The target is a family 31 glycosyl hydrolase (alpha-glucosidase) from Faecalibacterium.

Target sequence: MRNHADAESREQEFYRFTDVLPAIRNMLNLRYALLPYLYSEFMKAALEDAPYFRPLAFDYPADPDAREVDDQLLLGEGLMVAPIHTQNAHGRTVYLPEGMKMLRLRSVSDYDEEVLPAGRHYLPCELGEVLLFIRPGHTVPVAQPAANTAQLDDTALTFWRFAPDGQPAPYRMYTDDGVTTDHNRPEHWRIVGQ

Starting binder: MSFEEEFKEFFTELIEEMKELVKEHDATVVMPAEFEYSDDETGEEIYLKLNVYVDIKGKLRRVTLTIGGKTYKYSGKDISVDELIDFINKLRRL

Here is the predicted structure of the unmutated complex.
Amino acid sequence: MRNHADAESREQEFYRFTDVLPAIRNMLNLRYALLPYLYSEFMKAALEDAPYFRPLAFDYPADPDAREVDDQLLLGEGLMVAPIHTQNAHGRTVYLPEGMKMLRLRSVSDYDEEVLPAGRHYLPCELGEVLLFIRPGHTVPVAQPAANTAQLDDTALTFWRFAPDGQPAPYRMYTDDGVTTDHNRPEHWRIVGQ
Amino acid sequence: MSFEEEFKEFFTELIEEMKELVKEHDATVVMPAEFEYSDDETGEEIYLKLNVYVDIKGKLRRVTLTIGGKTYKYSGKDISVDELIDFINKLRRL
């Protein structure tokens, strides 16, 4: 495997604050929009003693190409992420152990979709863009942008979905009542995205 | 220059760049692009958004075109530039 993190990495170290602020703001907004997914997947992992973040080899142990990938991660059950290692790079190679739907996000509400087959892909990614991949059979809940993030209700959700063969599974979402300490009870979980 | 001549020049350069990336990264390449054409004499304006897929052997396999707010997919084993121009011209008549 070839390393592409040479002279371009040095240039990224000299960014001015105003040059990177929009990218930082977009990442923070994306994290807030994904809280329904991130929190639910964290709770599932904690209650099931399962890894929340994991390398591809964990889920694809029979795939020798997946075993060699150390710069891509599975995030919960429904998403794969492929971070850009150097900010001067205008893209990266991504390995897909199976077909996935790519979202090229400029913001939560401004993005492109492309279904990609299994294999190696070189994918351009500019400053301020984020690549997310939806694994087959999954629905991902997304909070719509709001002025106040203190409350999220069902009418504030949209869904990112992918299934090559039929319908993706709906999503089992954790709901916090703010009072109980027993998080595994059925009343804390509801099905969304049907 | 005509739409066809400008597009051919643009797209040929894009594909040459993509083929170099295939070789450099030993991977398929998926490239978004935009193309704009205007003719002051006729007042014609064309705006294309493209998503171009070149396989690991350097063959152009798919182009997704957005024109006039509609998206179209064109697939083949090794799409030629002239083939793609013919397809675009058919779409312009709609």

All structures and outcomes here come from computational prediction, not measurement.

## Positions 27 and 30

With proline in place of Ala27 and tyrosine in place of Val30, would the modelled binder hold on more firmly? No, less firmly, and it finds no reliable placement. Ala27 lay against target Arg120 and His121, while Val30 paired backbones with target Tyr122. A rigid proline or bulky tyrosine could disturb that pairing.

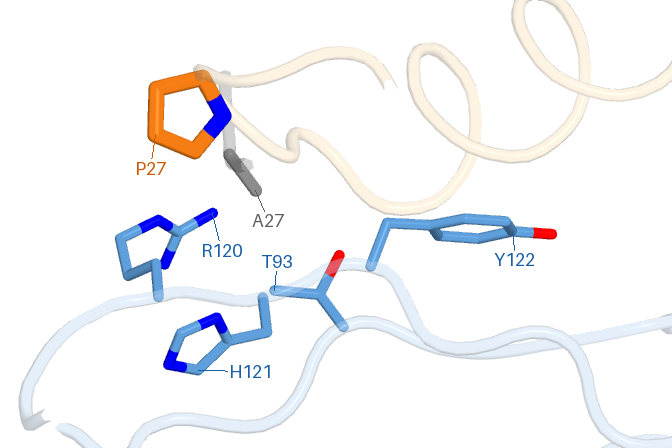
Proline (orange) in place of Ala27 (gray), overlaid on the parent's pose, with target Arg120, His121 and Tyr122 (blue). Throughout, dashed lines are the polar contacts of just the one model drawn; the text follows the consensus of the predictions, so the two can differ.

## Positions 39 and 62

Does the mutant with asparagine in place of Asp39 and serine in place of Arg62 outperform the parent sequence? No, predicted binding is on par, so the parent stays. Position 39 makes no lasting contact. Serine loses arginine's salt bridge to target Glu114, but the binder shifts, which may compensate.

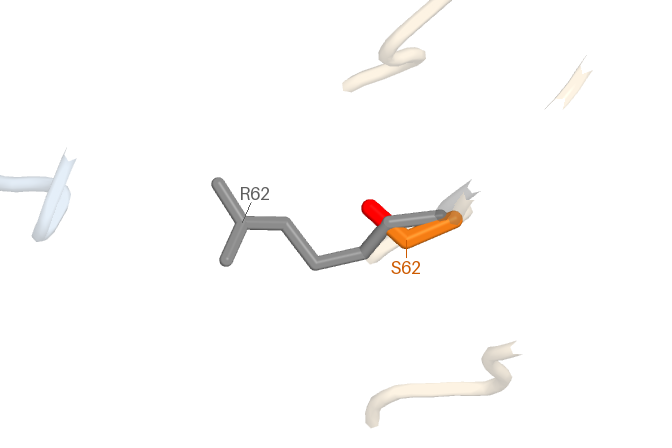
Serine in place of Arg62, with the parent overlaid on the mutant's pose.

## Position 27

Does glutamate in place of Ala27 hurt predicted binding? No, it helps, and it is kept. This loop residue used to rest against target Arg120 and now forms a salt bridge with it, also touching target Thr93. The charge pairing seems to outweigh the backbone hydrogen bonds to that arginine that its neighbours lose.

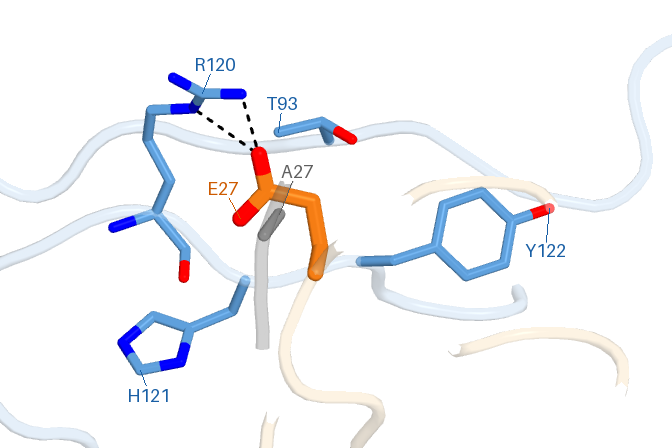
Glutamate in place of Ala27, with target Thr93 and Arg120.

## Positions 71 and 94

Is glutamine in place of both Thr71 and Leu94 deleterious? No, it is predicted to be advantageous, and both carry forward. Neither original residue held the target; Gln71 now grazes target Glu113, while Gln94 stays free. Binder Thr28 also gains hydrogen bonds to target Arg120 and His121, but neither substitution can be credited alone.

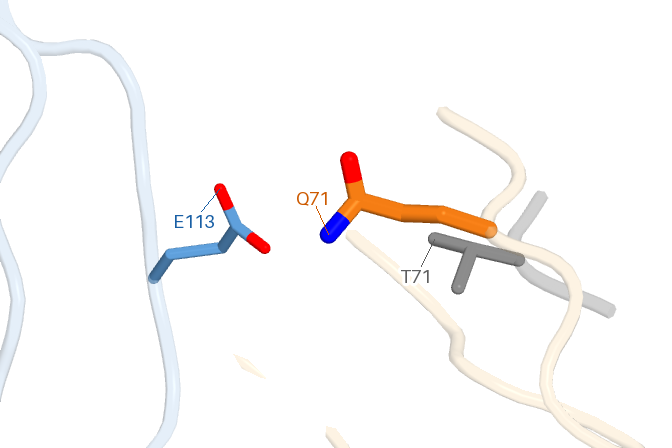
Glutamine in place of Thr71, with target Glu113.

## Position 25

Would aspartate in place of His25 give a firmer predicted hold? No, a far weaker one, with no dependable pose. His25, in the first helix, leans on target Tyr122, and a short, charged carboxylate is probably a poor partner for that aromatic ring.

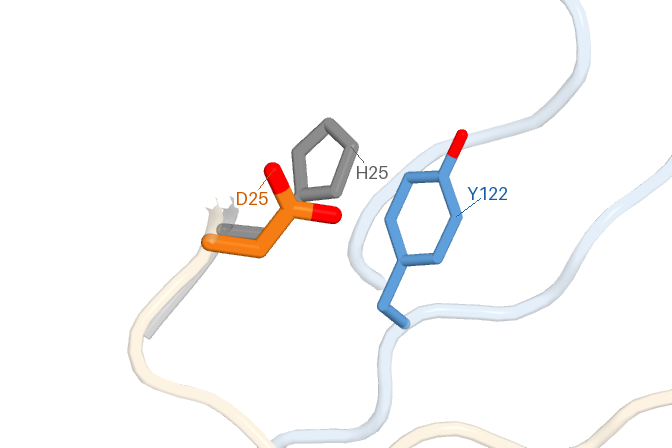
Aspartate in place of His25, overlaid on the parent's pose, with target Tyr122.

## Positions 49 and 50

Does the mutant with arginine in place of Lys49 and methionine in place of Leu50 outperform the parent sequence? It does in the prediction, and becomes the new parent. Like lysine, Arg49 sits near the target's positive Arg106, but it adds a salt bridge to target Asp110. That plausibly helps, though Met50, without steady contact, may contribute indirectly.

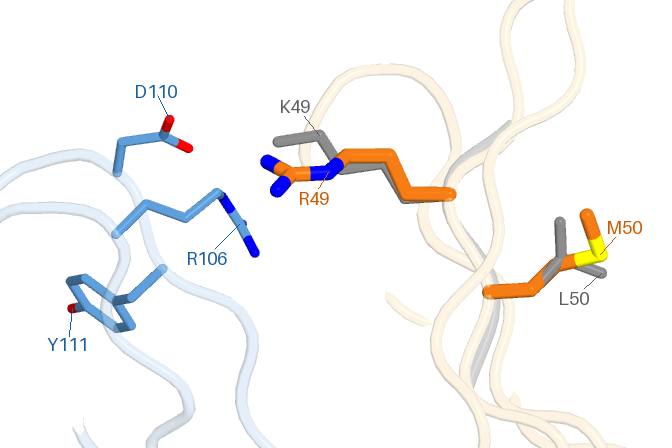
Arginine and methionine in place of Lys49 and Leu50, with target Arg106 and Asp110.

## Position 30

Does methionine in place of Val30 hurt? Yes, predicted binding suffers badly. Methionine keeps valine's backbone pairing and its contact with target Leu116 and Leu123, and also reaches target Met102. Yet binder Asn51 trades hydrogen bonds with target Arg104 and Asp112 for one with Glu114, suggesting that the longer side chain unsettles its neighbours.

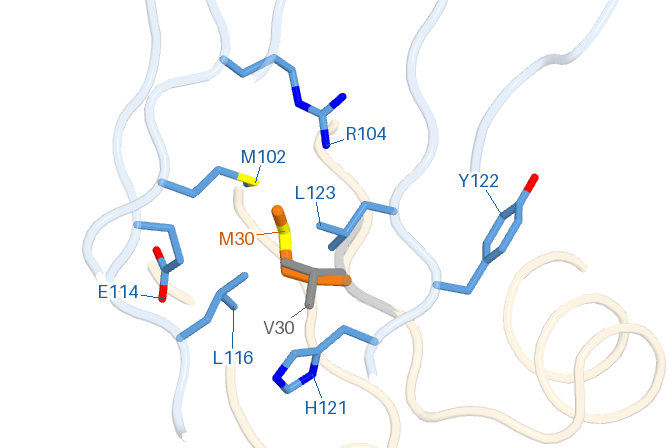
Methionine in place of Val30, with target Met102, Leu116 and Leu123.

## Position 62

Is glutamate in place of Arg62 deleterious to predicted binding? Yes, severely, and no convincing pose emerges. From the third strand, arginine pairs with target Glu114 and hydrogen-bonds to the backbone of target Val115. Reversing its charge likely turns attraction into repulsion.

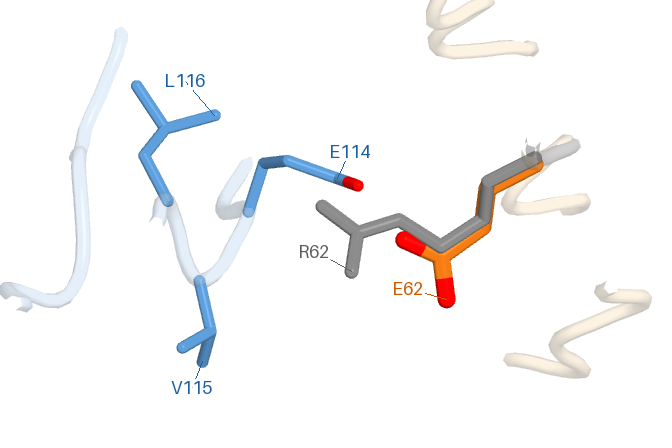
Glutamate in place of Arg62, with target Glu114 and Val115.

## Positions 28 and 51

With serine in place of Thr28 and phenylalanine in place of Asn51, would the modelled binder grip more firmly? No, far less firmly, and its placement becomes uncertain. Thr28 hydrogen-bonded to target Arg120, His121 and Tyr122, and Asn51 to target Arg104 and Asp112. Phenylalanine's ring cannot form such bonds, though serine may share the blame.

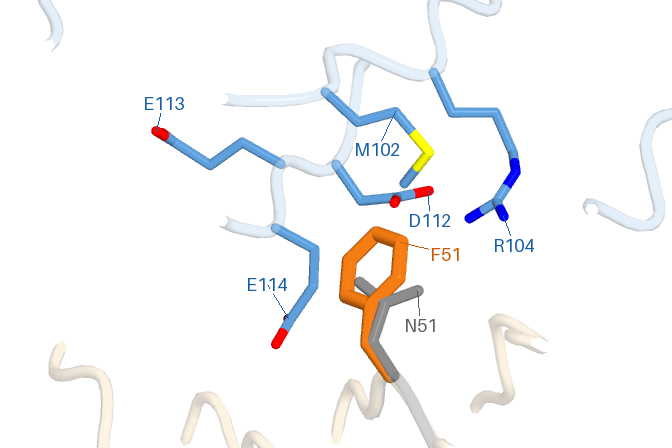
Phenylalanine in place of Asn51, overlaid on the parent's pose, with target Arg104 and Asp112.

## Position 51

Does the mutant with histidine in place of Asn51 outperform the parent sequence? Yes, it is predicted to, and it takes over as parent. Histidine keeps the hydrogen bond to target Arg104 while lying against target Met102, Asp112 and Glu114, so a polar ring appears to suit this patch. Binder Arg49 moves its salt bridge to target Asp112.

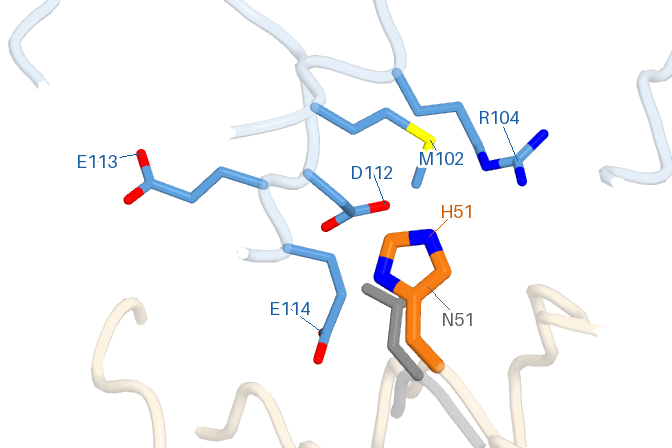
Histidine in place of Asn51, with target Met102, Arg104 and Asp112.

## Position 62 again

Does valine in place of Arg62 hurt predicted binding? Yes, greatly. The links to target Glu114 and Val115 vanish, the binder shifts, and its Thr28 loses hydrogen bonds. Serine was tolerated here in the starting design, alongside Asn39, so reliance on arginine may depend on the surrounding sequence.

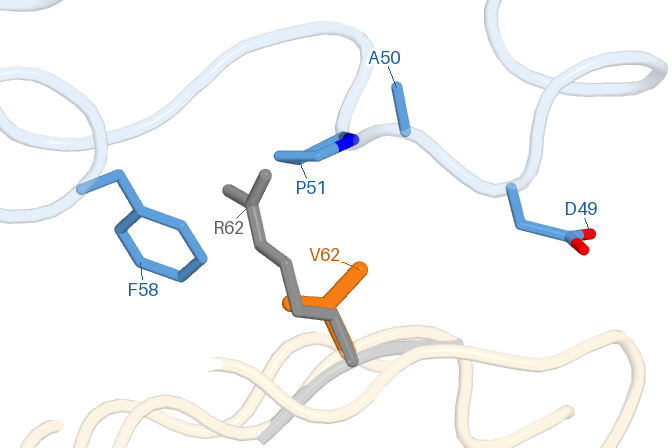
Valine in place of Arg62, with the parent overlaid on the mutant's pose, near target Asp49, Pro51 and Phe58.

## Positions 51 and 62

Are asparagine in place of His51 and lysine in place of Arg62 deleterious together? Yes, computed binding weakens. Asparagine still bonds to target Arg104 but lacks histidine's packing, and lysine still pairs with target Glu114 but misses the Val115 backbone. Either loss could matter.

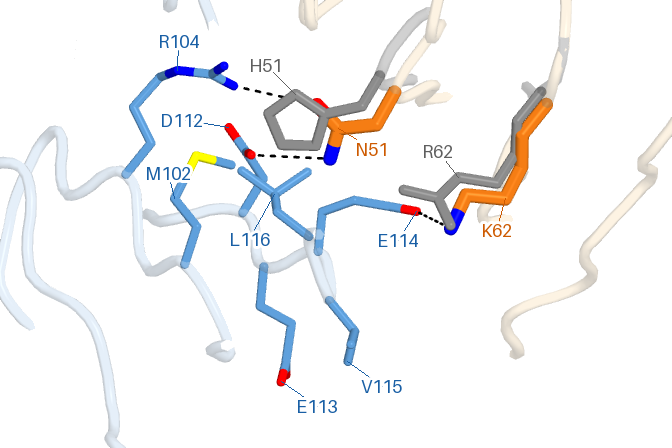
Asparagine and lysine in place of His51 and Arg62, with target Arg104, Glu114 and Val115.

## Position 28

Would serine in place of Thr28, on its own, tighten the predicted hold? No, it loosens it. The hydrogen bonds to target Arg120, His121 and Tyr122 all survive, so they do not explain the result. Binder Tyr53 does lose contact with target His121, perhaps an indirect effect of removing threonine's methyl group.

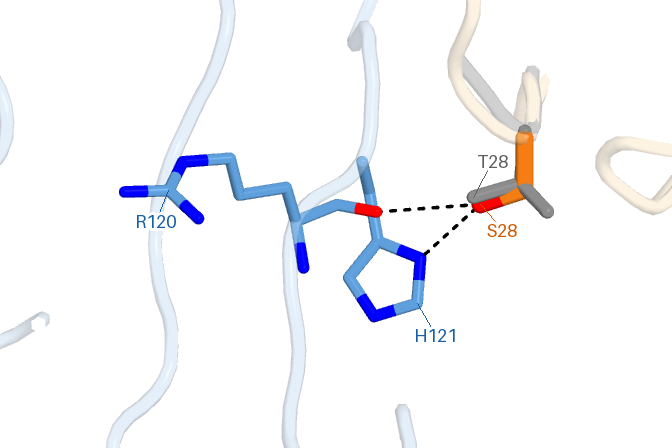
Serine in place of Thr28, with target Arg120 and His121.

## Positions 49 and 53

Does the mutant with alanine in place of Arg49 and tryptophan in place of Tyr53 outperform the parent sequence? No, it is predicted to fall far short, with no trustworthy pose. Alanine cannot make the salt bridge to target Asp112, and tryptophan may crowd target His121, where tyrosine rested. The two effects cannot be separated.

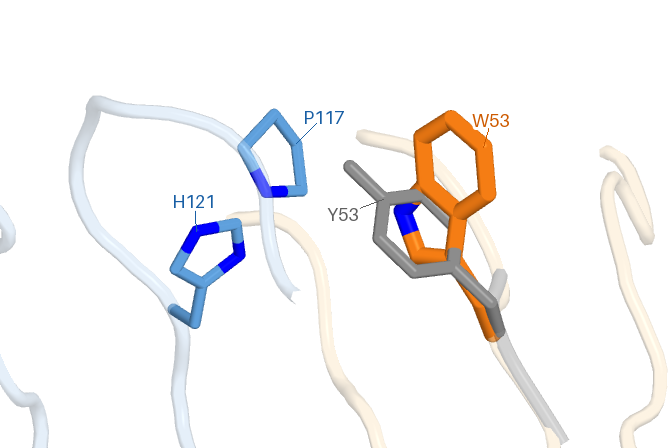
Tryptophan in place of Tyr53, overlaid on the parent's pose, with target Pro117 and His121.

## Positions 18, 28, 56 and 57

Does it hurt to put serine in place of both Met18 and Thr28, lysine in place of Ile56 and asparagine in place of Lys57? No, it helps predicted binding, and all four are kept. Only position 28 touches the target steadily, and its bonds are unchanged. Binder Glu27, Pro32 and Arg49 gain packing against target His121, Pro124 and Arg106 respectively, while contacts with target Thr93 and Met102 lapse. Since Ser28 alone was harmful, the other substitutions presumably compensate, though the contacts do not show how.

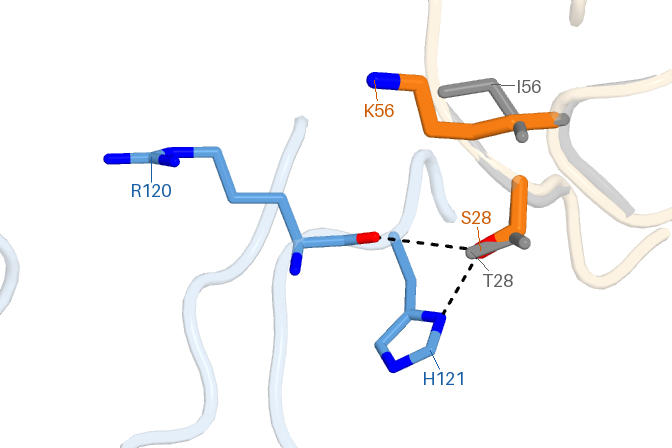
Serine and lysine in place of Thr28 and Ile56, with the parent overlaid on the mutant's pose, and target Arg120 and His121.

## What the target wants

That last mutant is the best overall, predicted to bind far better than the starting design.

Final binder: MSFEEEFKEFFTELIEESKELVKEHDESVVMPAEFEYSDDETGEEIYLRMHVYVDKNGKLRRVTLTIGGKQYKYSGKDISVDELIDFINKLRRQ

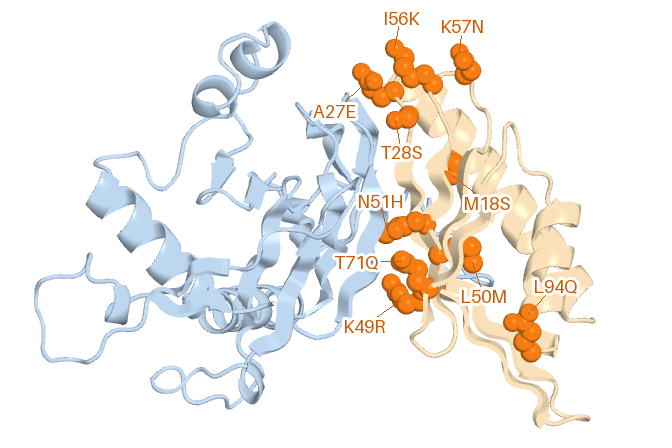
The final complex, target pale blue and binder pale orange, with side chains that differ from the start as orange spheres.

The predictions favor a binder whose residues 28 and 30 pair backbones with target Tyr122, while binder Leu21, His25 and Val29 pack around that tyrosine and a compact Val30 meets target Leu116 and Leu123. At position 28, threonine beats serine when nothing else changes.

Around this core they favor polar complements on the binder: Glu27 beside target Arg120, Arg49 facing target Asp112, His51 bonding to target Arg104, and Arg62 holding target Glu114 and Val115.

They disfavor acidic residues at binder positions 25 and 62, valine at 62 and methionine at 30. Pro27, Tyr30, Ala49, Phe51, Trp53 and Lys62 are also doubtful choices for the binder, though each was tested only alongside another substitution.